# Minibinder variants against a mycobacterial NIPSNAP domain

The target was a NIPSNAP domain-containing protein from Mycobacteriales.

Target sequence: MAEPTLYITDRVVLRPGSARAFVEAYLSAYAPQARDRGLTLERILVSPPAWIEGETNTVTATWTVSGPAGWWAAAVAARHDPAPAQWWASMAPMIVERTRSTGSRFEDVEGLCDV

Starting minibinder, 85 residues: SLFEHIKRDLEFPIGETAEQAATQSIFAMQLIKAEIEKLGMAEEHMQALKAINKKFLKTPLEYAAIKRVQQEIIDLLKVLIKAEN

The target's site included a helical face running from Pro68 and Ala69, past Trp71, Trp72 and Val76, to Arg79 and His80. It extended to strand residues such as Leu6 and Thr102, and to the target's tail, Gly111 to Val115.

All structures and binding changes here were computed predictions, not experimental observations. Each design was made from and compared with the reference, the best sequence so far, initially the starting minibinder.

## 1. E19D and F27Y

In binder helix 2, Glu19 grazed target Ser101 and Thr102, while Phe27 nestled among target Leu6, Pro68, Trp71 and Thr102. Together the mutations were predicted to diminish binding sharply. Asp19 made no steady contact, Tyr27 lost target Thr102, and helix 2 loosened from the target's tail. A hydroxyl may suit this largely nonpolar pocket poorly, though neither mutation was isolated.

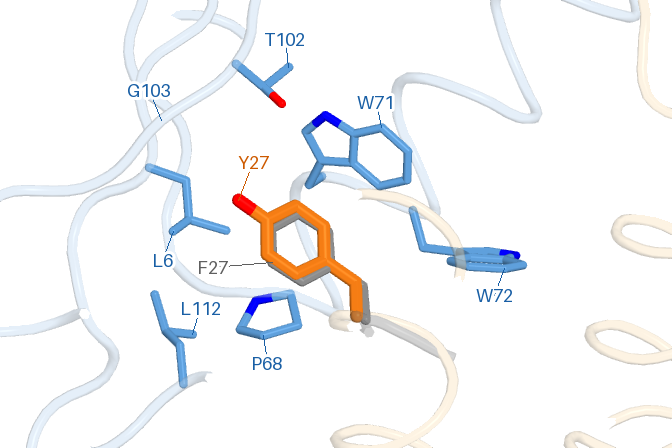
F27Y, with the old side chain gray, the new one orange, and target residues including Leu6, Pro68, Trp71 and Thr102 blue. The close-ups each come from a single predicted structure, whose polar contacts are dashed; the text goes by what most predictions agree on, which may be fewer bonds.

## 2. I6V and L31Y

Binder Ile6, in helix 1, leaned on target Trp72, and binder Leu31, in helix 2, covered target Pro68, Ala69 and Trp72. Predicted affinity decreased greatly. Val6 scarcely reached the tryptophan, and binder Tyr31 and Gln30 both lost target Pro68. The shorter valine, the bulkier tyrosine or both may have spoiled the fit.

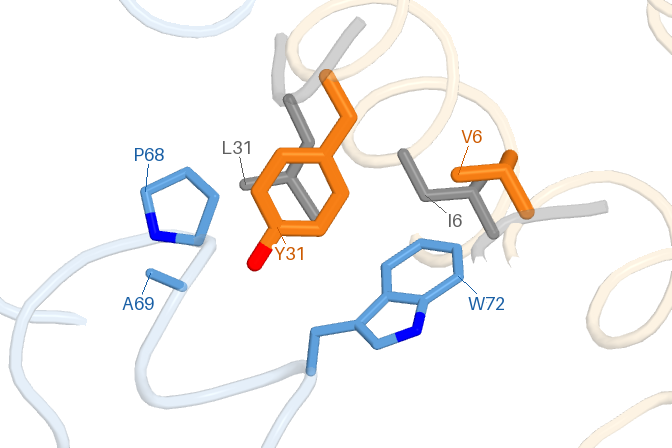
L31Y and I6V beside target Pro68, Ala69 and Trp72.

## 3. F12W

Phe12, in a binder loop, hydrogen-bonded through its backbone to target Arg79. The mutation was predicted to be harmless, but no improvement. Trp12 kept the bond and also lay against the arginine. A backbone interaction probably depends little on the ring attached.

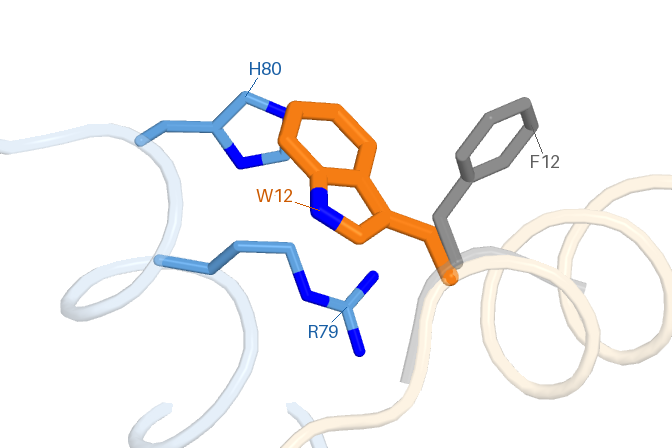
F12W near target Arg79 and His80.

## 4. F27N

Binder Phe27, which occupied the pocket of target Leu6, Pro68, Trp71 and Thr102, became a small amide. This design was predicted to bind far more weakly. Asn27 retained only target Pro68 and Trp71, and binder Leu31 slipped off the proline. Asparagine probably left the pocket underfilled while burying polar atoms.

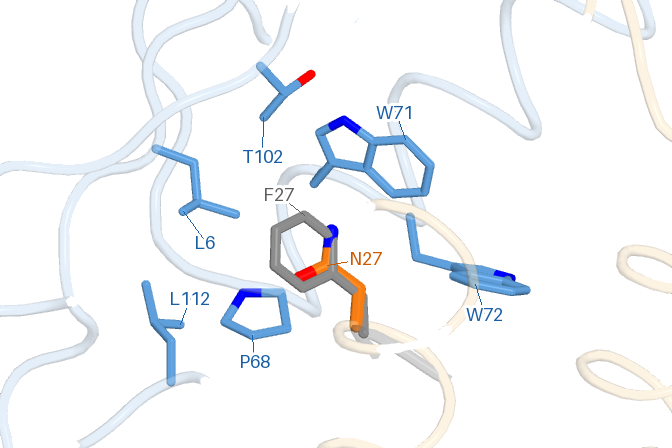
F27N among target Leu6, Pro68, Trp71 and Thr102.

## 5. T23K

Thr23, in binder helix 2, rested against target Trp71 and Thr102. By the model, the lysine variant was much less likely to bind. Lys23 kept both partners and added a hydrogen bond to the threonine, but its helix lost contacts with target Trp72, Cys113 and Val115. Accommodating the long, charged side chain may have cost more than the bond returned.

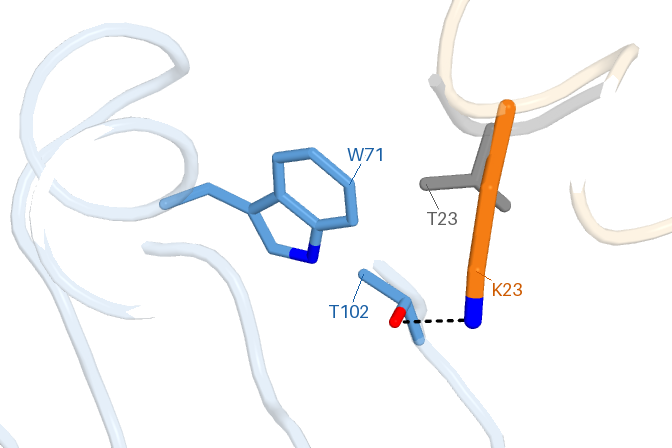
T23K against target Trp71 and Thr102.

## 6. L49I

Leu49, in binder helix 3, touched the target's terminal Val115. Predicted affinity was essentially unchanged, and the reference stood. Ile49 preserved that contact, although binder Lys33 and Lys50 lost their hydrogen bonds to the tail's backbone. Either aliphatic shape seemed adequate.

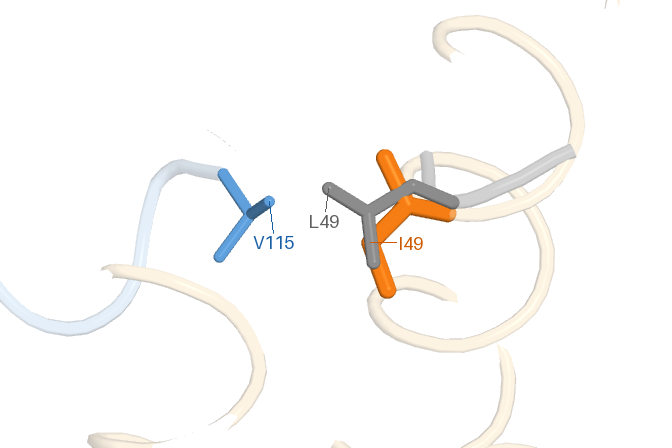
L49I next to target Val115.

## 7. L31V

Binder Leu31 spanned target Pro68, Ala69 and Trp72. Shortening it was predicted to be harmful. Val31 no longer reached the alanine, and binder Asp9, Thr23 and Gln24 lost interactions with the target's tryptophans. Considered alongside design 2, this suggested that leucine's particular reach and shape mattered more than bulk alone.

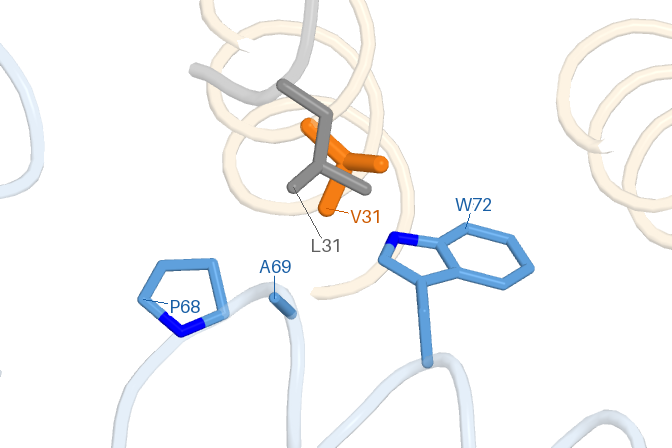
L31V with target Pro68, Ala69 and Trp72.

## 8. E19Y and F27I

Binder Glu19 only brushed target Ser101 and Thr102, whereas binder Phe27 reached across its pocket to target Leu6. The pair left predicted binding about level and was not kept. Tyr19 met target Ser101 and hydrogen-bonded to the backbone of target Thr102. Ile27 touched target Pro68, Trp71 and Trp72 but missed the strand residues. A gain at one position could have masked a loss at the other.

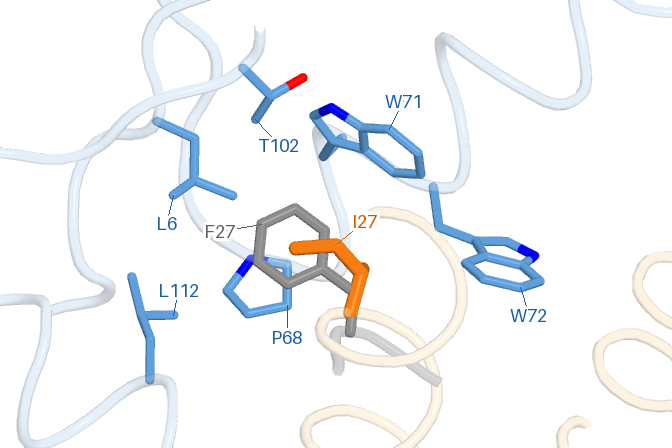
F27I amid target Leu6, Pro68, Trp71 and Trp72.

## 9. F27M

The rigid ring of binder Phe27, in contact with target Leu6, Pro68, Trp71 and Thr102, gave way to a flexible thioether. The mutation was predicted to boost binding and entered the reference. Met27 traded target Thr102 for Trp72 and kept the other partners, although helix 2 shed some tail contacts. Methionine plausibly conformed better to the pocket, being less polar than asparagine and longer than isoleucine.

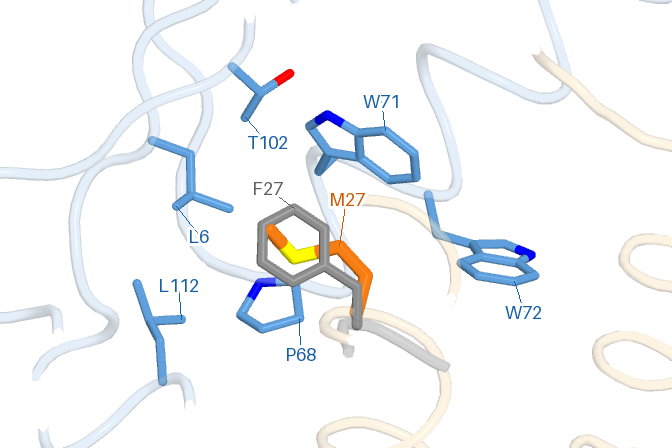
F27M surrounded by target Leu6, Pro68, Trp71, Trp72 and Thr102.

## 10. F12D

In the new reference, binder Phe12 lay along target Arg79. Aspartate made no appreciable difference to predicted affinity and was not retained. Asp12 hydrogen-bonded to the arginine through its backbone, without forming a salt bridge. Tolerance of both tryptophan and aspartate suggested that this side chain contributed little.

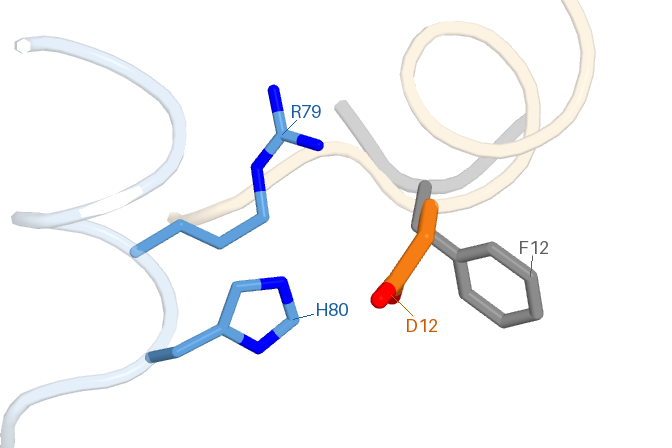
F12D beside target Arg79 and His80.

## 11. Q24T and A28V

In binder helix 2, Gln24 contacted target Trp71 and Trp72, and Ala28 touched the latter. This design was predicted to bind more tightly, so both mutations were carried forward. Thr24 kept both tryptophans and hydrogen-bonded to target Arg79, while Val28 stayed against target Trp72. Binder Asp9 switched its hydrogen bond from target Trp72 to His80. Compact, branched side chains may fit well against the indole rings, but the credit could not be divided.

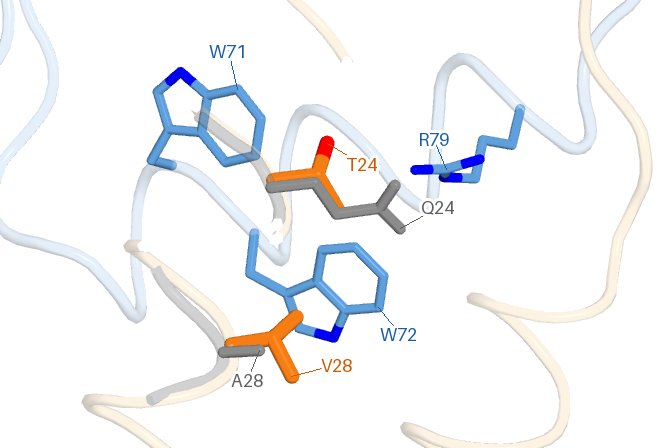
Q24T and A28V facing target Trp71, Trp72 and Arg79.

## 12. L49V and N53W

In binder helix 3, Leu49 and Asn53 both touched target Val115, and the asparagine hydrogen-bonded to the backbone of target Cys113. Predicted affinity decreased. Trp53 kept these interactions and added packing against the cysteine, but Val49 hardly reached the tail, and binder Gln30 lost its bond to target Gly111. Either reduced reach or added bulk could have unsettled the tail.

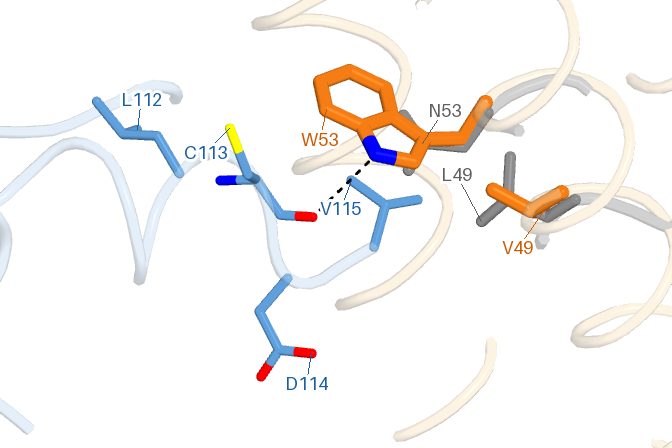
N53W and L49V along target Leu112 to Val115.

## 13. D9E

Asp9, in binder helix 1, touched target Trp72 and Val76 and hydrogen-bonded to target His80. Lengthening it was predicted to be helpful, and this design became the reference. Glu9 kept those interactions, packed against the histidine and made a backbone hydrogen bond with target Arg79. Binder His5 also engaged target Trp72 and Val76, while binder Leu10, Phe12 and Thr24 gave up contacts. The extra methylene may have let helix 1 settle more favorably.

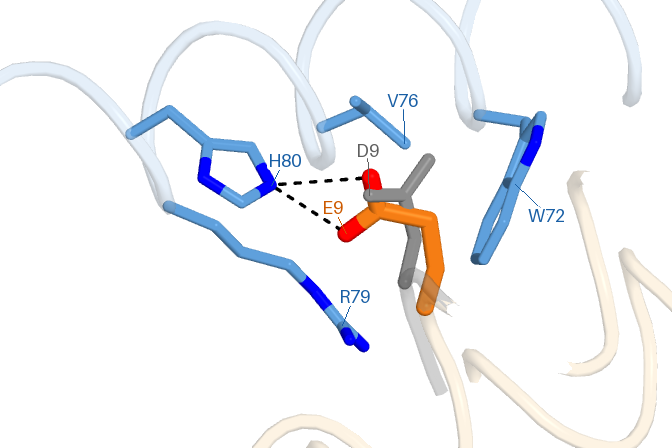
D9E with target Trp72, Val76, Arg79 and His80.

## 14. E9D and T24M

Binder Glu9 bridged target Trp72, Val76, Arg79 and His80, and binder Thr24 now touched only target Trp71. The combination was predicted to diminish binding severely. Met24 reached both tryptophans, but Asp9 lost target Trp72 and His80, and binder His5 and Val28 lost contacts too. Undoing D9E probably explained part of the drop, and crowding by methionine perhaps the rest.

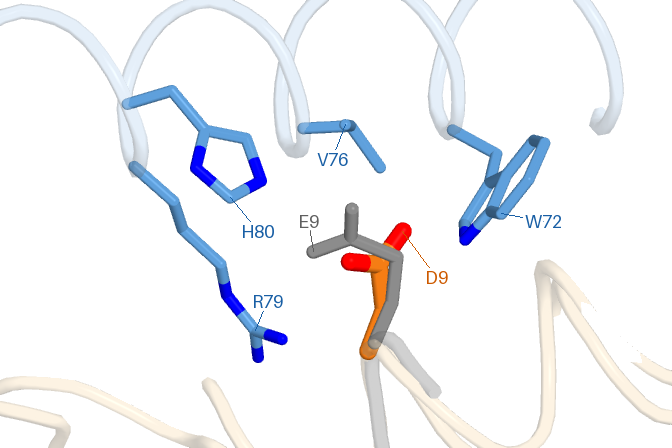
E9D opposite target Trp72, Val76, Arg79 and His80.

## 15. V28A and L49R

Binder Val28 sat against target Trp72, and binder Leu49 against target Val115. By the model, this design was about as likely to bind as the reference, which stayed. Ala28 still touched the tryptophan, and Arg49 formed a salt bridge with target Asp114 as binder Lys33 let go of the tail. Valine may have been dispensable, unless the new charge pair offset its loss.

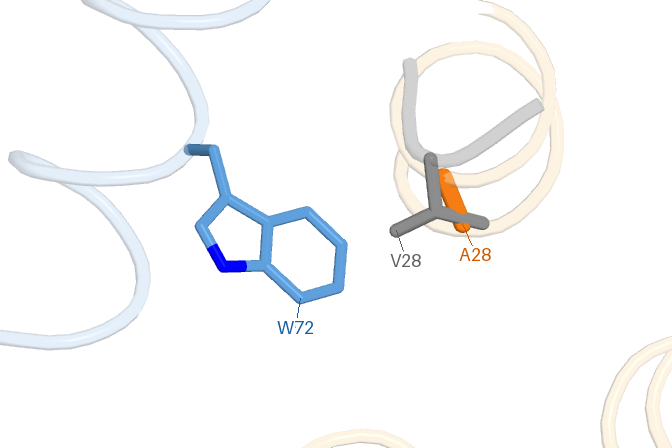
V28A against target Trp72.

## 16. I26L

Ile26, in binder helix 2, made only glancing contact with target Leu112. The swap was predicted to be neutral and was not adopted. Leu26 settled against target Leu112 and Cys113, while nearby binder residues gained some tail contacts and lost others. These exchanges may simply have cancelled.

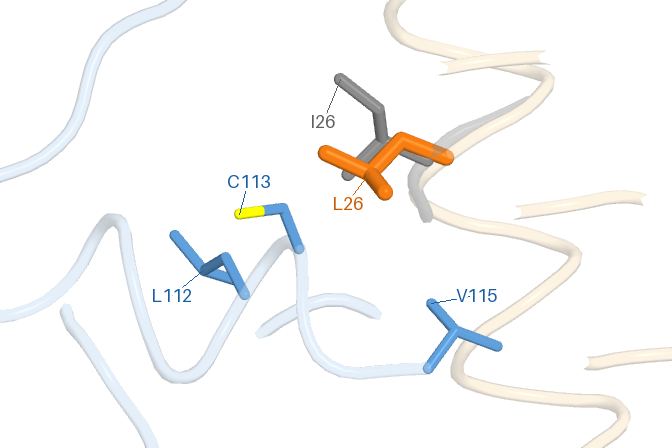
I26L near target Leu112, Cys113 and Val115.

## 17. I26Y and N53W

Binder Ile26 skimmed target Leu112, while binder Asn53 held the backbone of target Cys113 and touched target Val115. With both aromatics, the binder was predicted to bind much more weakly. Tyr26 touched target Leu112 and hydrogen-bonded to its backbone, and Trp53 behaved as in design 12. However, binder Gln30 lost its bonds to target Gly111 and Asp114 and its packing on Leu112. The rings may have displaced the tail, though neither was tested alone.

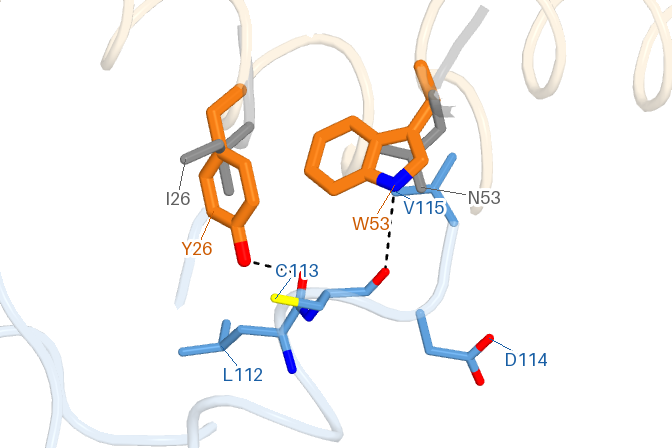
N53W and I26Y around target Leu112 to Val115.

## The best design

Design 13 ranked highest. It carried D9E, Q24T, F27M and A28V and was predicted to bind far more tightly than the start, with a confidently modelled interface.

Final sequence: SLFEHIKRELEFPIGETAEQAATTSIMVMQLIKAEIEKLGMAEEHMQALKAINKKFLKTPLEYAAIKRVQQEIIDLLKVLIKAEN

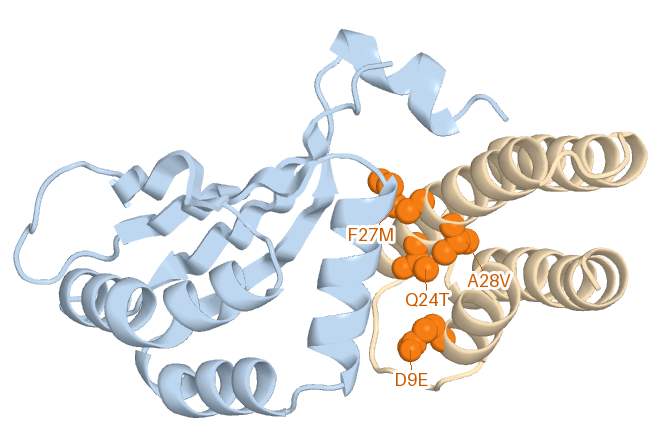
The whole final complex, with the target pale blue, the binder pale orange and the side chains that differ from the start as orange spheres.

## What this target wants

The predictions favored a closely fitted nonpolar core against target Pro68, Trp71 and Trp72. Binder helix 2 supplied it with flexible methionine at position 27, leucine at 31 and compact threonine at 23, supported by Thr24 and Val28, which were introduced only as a pair. In helix 1, glutamate at 9 was preferred to aspartate for spanning target Trp72 to His80.

At the target's tail, the favored design used binder Gln30, Lys33, Lys50 and Asn53 to hydrogen-bond to the backbone, although none was mutated alone. Binder position 12 was permissive, and positions 26 and 49 accepted either leucine or isoleucine.

The predictions disfavored asparagine at binder position 27, lysine at 23 and valine at 31. Designs with tyrosine at 26, 27 or 31, methionine at 24 or tryptophan at 53 also fared poorly, always alongside another mutation. A new contact at the mutated residue was not enough to raise predicted affinity, and it often came with losses elsewhere in the interface.